# Binding a helical surface on ribosomal RNA small subunit methyltransferase E

Charged, polar and greasy side chains lie close together at this site, so a binder must cover nonpolar surface without stranding groups that need water or a hydrogen-bond partner. The target is ribosomal RNA small subunit methyltransferase E from Nitrospinota, possibly a single domain of it, and the binder is a 71-residue miniprotein.

Target sequence: MHRFFTSPENITDGKVILRGSDVVHIRTVLRLKRGDRIQVLDGRGNCYTVILTCVGRDQIESSINSKEDANNCESPLRICLGQGMVKGTGFDGIVRKSVELGVDRIVPVSANRCIPKLSQEDATKKMDRWQRIATAASKQCGRSRVPGIGPKSATVKEFCFFNRESDLKLIFWEEERSTRIKDLSYKNQLKSAAILIGPEGGFSSKEVENSKKYGFQSVSLGPRLLRTDTAPLAAISILQDRWGDL

Starting binder: RELDDFDFDKIFEAVIAQYEKDSGRRLSNKERKEAYPYLEGEWIELVVKYDLSQDQAEDALLEILEIYMAQ

Nothing here is measured: the complexes are computed, and effects on binding are judged from those models. Each variant is built on, and compared with, the best design so far, called the parent. All swaps are in the binder.

## Helix 3 and the target's V24, R27 and T28

After A60M/E63D, does the binder hold the target more or less avidly?

Prediction: Less avidly, it seems. In helix 3 of the parent, A60 grazes the target's V24 and V29, while E63 rests on V24, pairs with R27 and hydrogen-bonds to T28. The variant cannot be placed reliably on the target. Methionine may crowd the site, or aspartate may be too short to reach its partners.

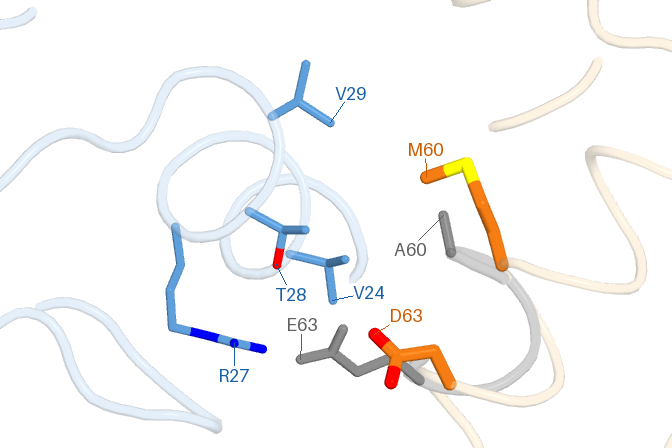
A60M/E63D near the target's V24, R27, T28 and V29, with old side chains gray, new ones orange and target residues blue. Throughout, dashed lines are the polar contacts of just the one model drawn; the discussion ignores those that don't recur across predictions.

Is the effect of A57L/E63Q on affinity positive, negative or null?

Prediction: Positive, and this variant becomes the parent. Q63 trades the salt bridge to the target's R27 for a hydrogen bond, keeps its links to V24 and T28, and now also lies against T28. A neutral amide may be easier to bury here. Position 57, also in helix 3, makes no lasting target contact either way, but could still contribute. Elsewhere, the binder's E42 loses some contact with the target's S21 and H25, and its K49 releases the backbone of the target's R3.

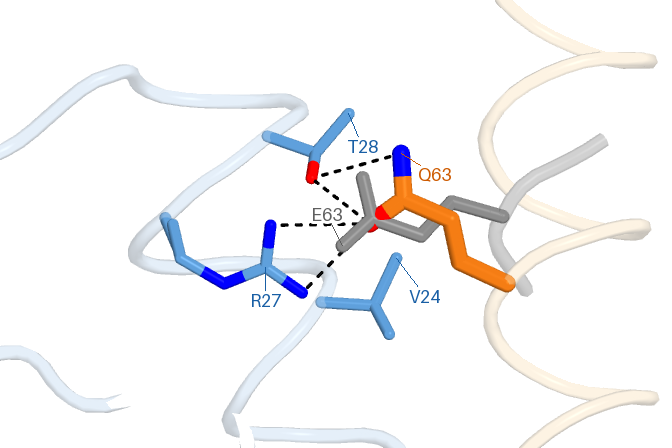
E63Q beside the target's V24, R27 and T28.

## Helix 2 and the surface around the target's H25

Is the L46E variant a poorer binder than the parent?

Prediction: Yes, a far poorer one. L46, in helix 2, sits against the target's H25, and with glutamate there no dependable complex emerges. Burying a charge in place of a greasy contact is probably costly.

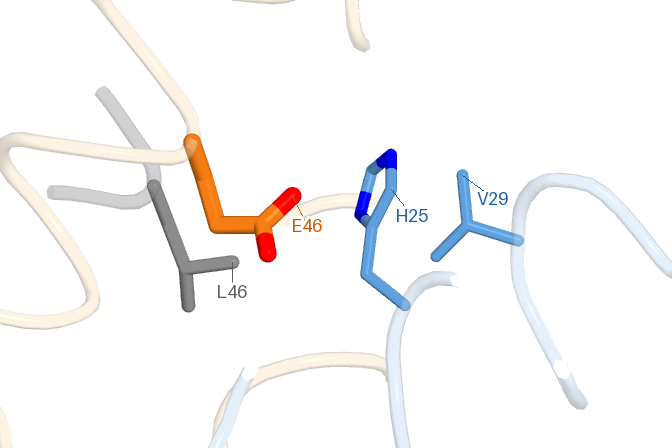
L46E beside the target's H25 and V29.

L46M/Y50N: keep or toss, binding-wise?

Prediction: Toss; binding worsens greatly. The parent's Y50, in the loop after helix 2, hydrogen-bonds to the target's H25 and covers H25, V29 and L30, while L46 also meets H25. The variant finds no trustworthy fit. Asparagine is too small to replace the ring, and methionine reshapes the neighboring contact, so either could be responsible.

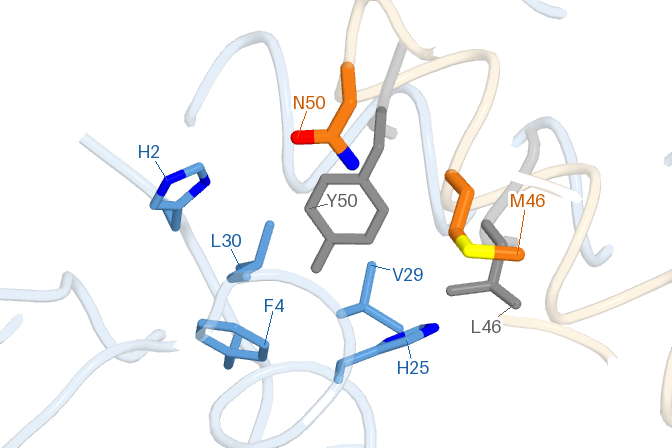
L46M/Y50N among the target's H2, F4, H25, V29 and L30.

In terms of binding, is E42Q/Y50F an improvement or a regression?

Prediction: A regression. Q42, in helix 2, keeps the hydrogen bond to the target's S21. F50 still covers the target's H25, V29 and L30, but has no hydroxyl to bond with H25. The binder's K49 picks up a bond to that histidine, and its I67 leaves the target's G20. The missing hydroxyl is a plausible cause, though the lost charge at 42 may count too.

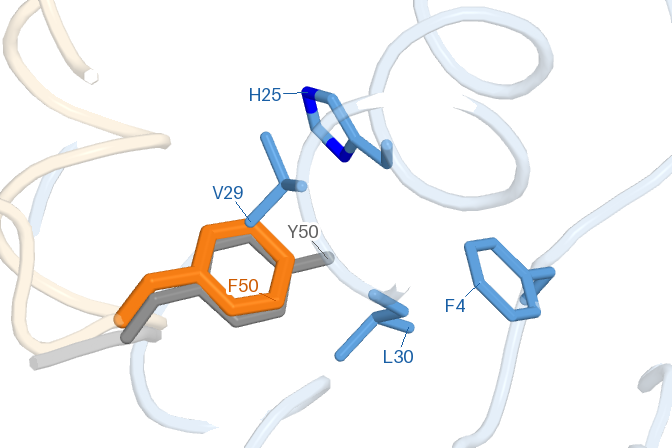
Y50F beside the target's F4, H25, V29 and L30.

After Y36K, does the binder hold the target more or less avidly?

Prediction: More avidly, it seems, so K36 is carried forward. Neither tyrosine nor lysine at this helix 2 position stays in contact with the target. The binder's E42 settles back against the target's S21, but the contacts do not really explain the gain.

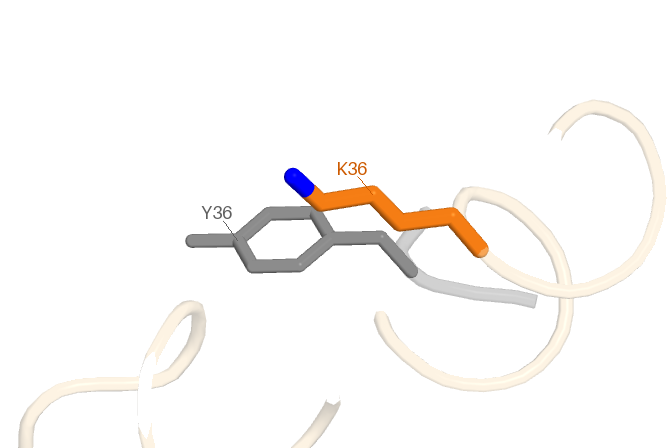
Y36K, with no target residue near enough to draw.

Is the effect of E45D/Q63E on affinity positive, negative or null?

Prediction: Negative. E45, in helix 2, forms a salt bridge with the target's K139 and leans on H25, A136 and K139, though it lies near the like-charged D22. The shorter D45 keeps only the bridge. E63 restores the bridge to the target's R27 but lies less closely against T28. The binder's V48 gains a backbone hydrogen bond to the target's R96, while its K49 nears the like-charged K139. Reduced packing at either swapped position could explain the decline.

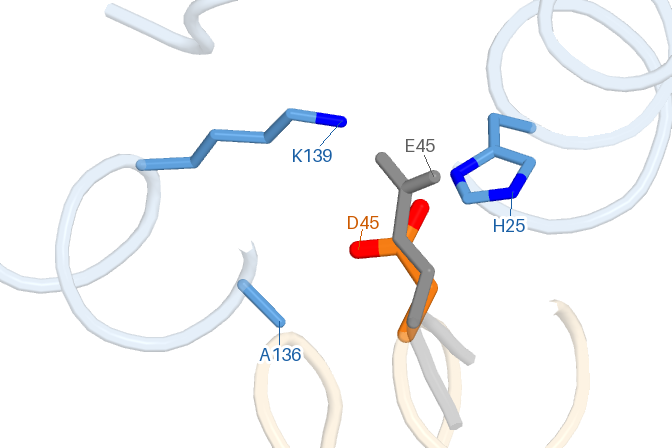
E45D beside the target's H25, A136 and K139.

## The N-terminal loop and contacts along both helices

Is the D4N/D59W variant a poorer binder than the parent?

Prediction: No, a roughly equivalent one, and the parent stays. In the N-terminal loop, N4 touches and hydrogen-bonds to the target's T89 just as D4 does, suggesting that this contact needs no charge. In helix 3, W59 rests on the target's T28, which D59 only skims, with no evident net benefit.

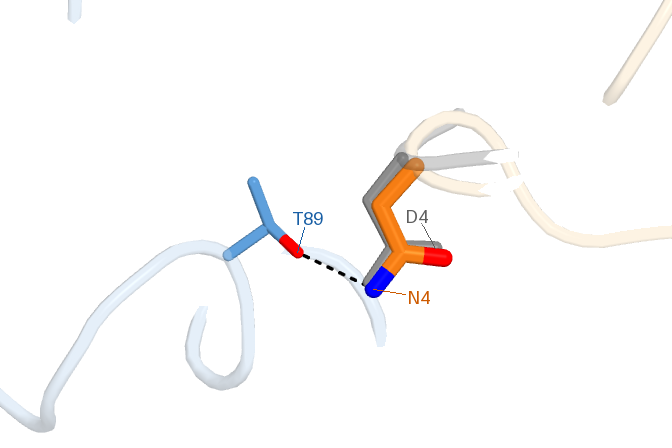
D4N beside the target's T89.

L3S/Y50I: keep or toss, binding-wise?

Prediction: Toss; binding worsens sharply. The parent's L3, in the N-terminal loop, nestles against the target's I133, and Y50 spans the target's H25, V29 and L30. The variant's placement is uncertain. Serine gives up nonpolar bulk, and isoleucine lacks both ring and hydroxyl, so two separate anchors may be weakened.

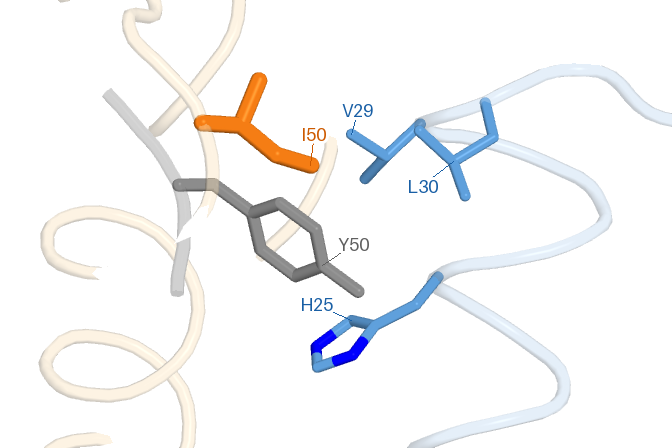
Y50I beside the target's H25, V29 and L30.

In terms of binding, is P37S/K49M an improvement or a regression?

Prediction: A large improvement, and both helix 2 swaps enter the parent. K49 only brushes the target's R3, H25, A136 and Q140, whereas M49 settles onto A136 and K139. An uncharged, flexible chain plausibly suits this patch better than a lysine beside another lysine. S37 loses the backbone hydrogen bond that P37 makes to the target's R132, although removing proline may relax the helix. The binder's R1 gains a backbone bond to the target's R96, its E45 escapes the target's D22, and its E42 lies less snugly on the target's S21. Neither swap can claim the gain alone.

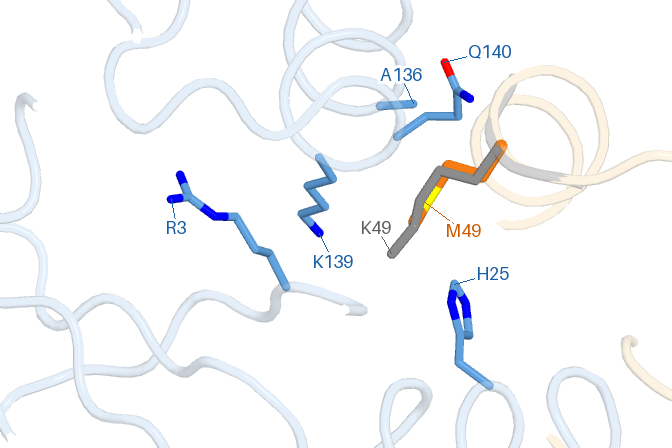
K49M among the target's R3, H25, A136, K139 and Q140.

After E2Q, does the binder hold the target more or less avidly?

Prediction: Apparently neither; binding looks unchanged, and E2 stays. Glutamine loses this loop position's salt bridge to the target's R96 and finds no steady replacement. The ion pair is probably exposed enough that water competes with it.

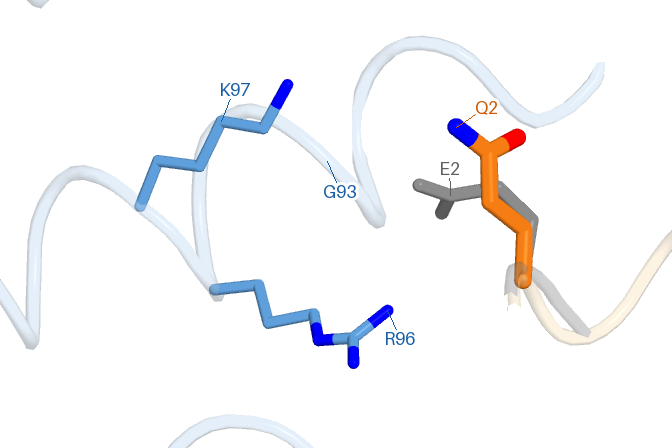
E2Q near the target's G93, R96 and K97.

Is the effect of G41P/I64T on affinity positive, negative or null?

Prediction: Strongly negative. In helix 3, I64 fits against the target's S21 and V24, but the smaller, more polar T64 scarcely reaches V24, and the binder's I67 slips off the target's G20. P41 presses on the target's R132, which G41 hardly meets, yet proline may distort helix 2. Both changes are plausible causes.

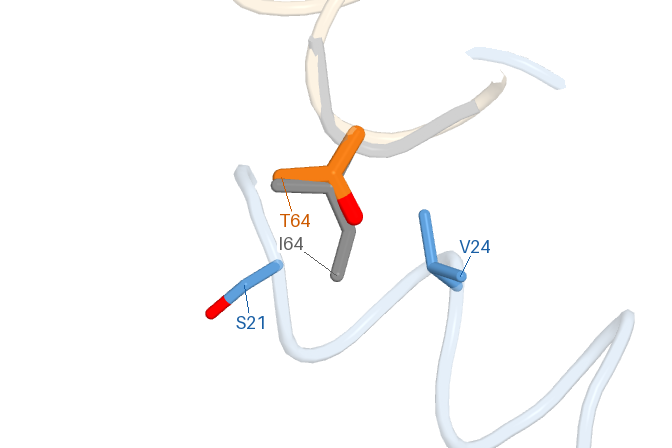
I64T beside the target's S21 and V24.

Is the D4I/E42R variant a poorer binder than the parent?

Prediction: Yes, much poorer. The parent's D4 and E42 hydrogen-bond to the target's T89 and S21, respectively, and the variant has no convincing docked position. Isoleucine's side chain cannot hydrogen-bond, while arginine brings bulk and positive charge toward an arginine-rich site. Their separate effects are unknown.

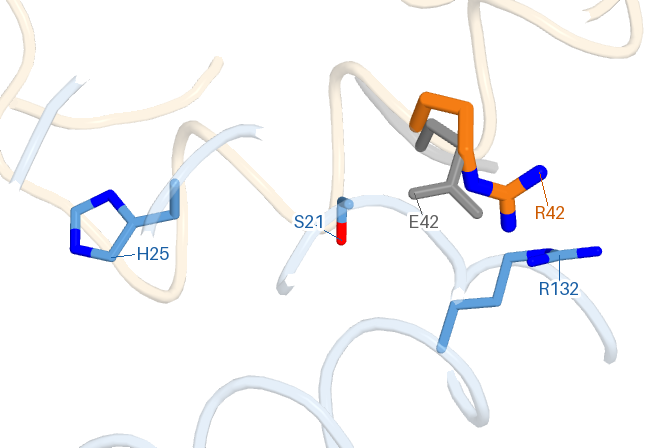
E42R near the target's S21, H25 and R132.

L52I: keep or toss, binding-wise?

Prediction: Toss; binding worsens. In the loop between helices 2 and 3, I52 makes fuller contact with the target's V29 than L52 does, so contacts do not account for the loss. Branching next to the backbone may strain the loop.

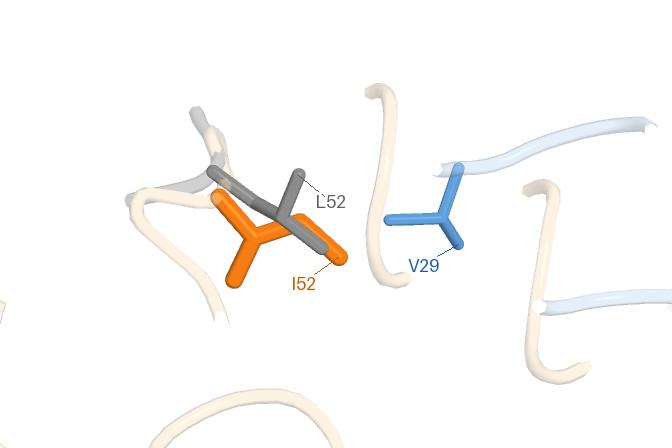
L52I beside the target's V29.

In terms of binding, is L3K/L46I an improvement or a regression?

Prediction: A large regression. K3 abandons leucine's contact with the target's I133 and just grazes R129, a like charge. I46 retains only a light touch on the target's H25. The binder's R1 loses its bond to the target's R96, and its D4 loosens against the target's T89. A new salt bridge from the binder's E45 to the target's R132 apparently cannot offset the loss of nonpolar contact.

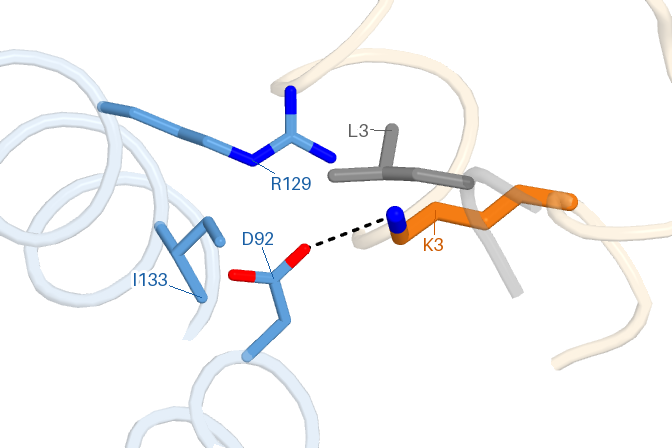
L3K near the target's D92, R129 and I133.

## What this target wants

The best design carries Y36K/P37S/K49M/A57L/E63Q. It is predicted to bind far better than the starting binder, with a confidently modelled interface.

Final binder: RELDDFDFDKIFEAVIAQYEKDSGRRLSNKERKEAKSYLEGEWIELVVMYDLSQDQLEDALLQILEIYMAQ

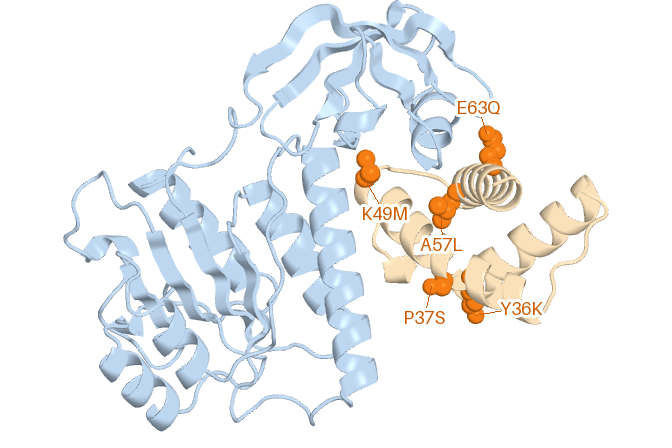
The whole final complex, with the target pale blue, the binder pale orange and side chains that differ from the start as orange spheres.

Around the target's H25, V29 and L30, the predictions favor leucine at binder position 46 and tyrosine, with its ring and hydroxyl, at 50. Along the target's I133, A136 and K139, they favor nonpolar side chains at binder positions 3 and 49, supported by the untested I44 and V48. Against the target's V24, they favor the binder's I64 and the neutral Q63, which also hydrogen-bonds to R27 and T28.

Among the other polar contacts, the models favor keeping the binder's E45 for the target's K139, and side chains at 4 and 42 that can hydrogen-bond to the target's T89 and S21. The binder's salt bridge to R96 appears dispensable. Many of these preferences rest on paired swaps and remain tentative.

The predictions argue against a negative charge at 46, shorter side chains at 45, 63 or 64, proline at 41, and isoleucine in place of leucine at 46 or 52. They favor lysine at 36 despite its lack of target contact, so a change away from the interface can matter even when an added contact does not help.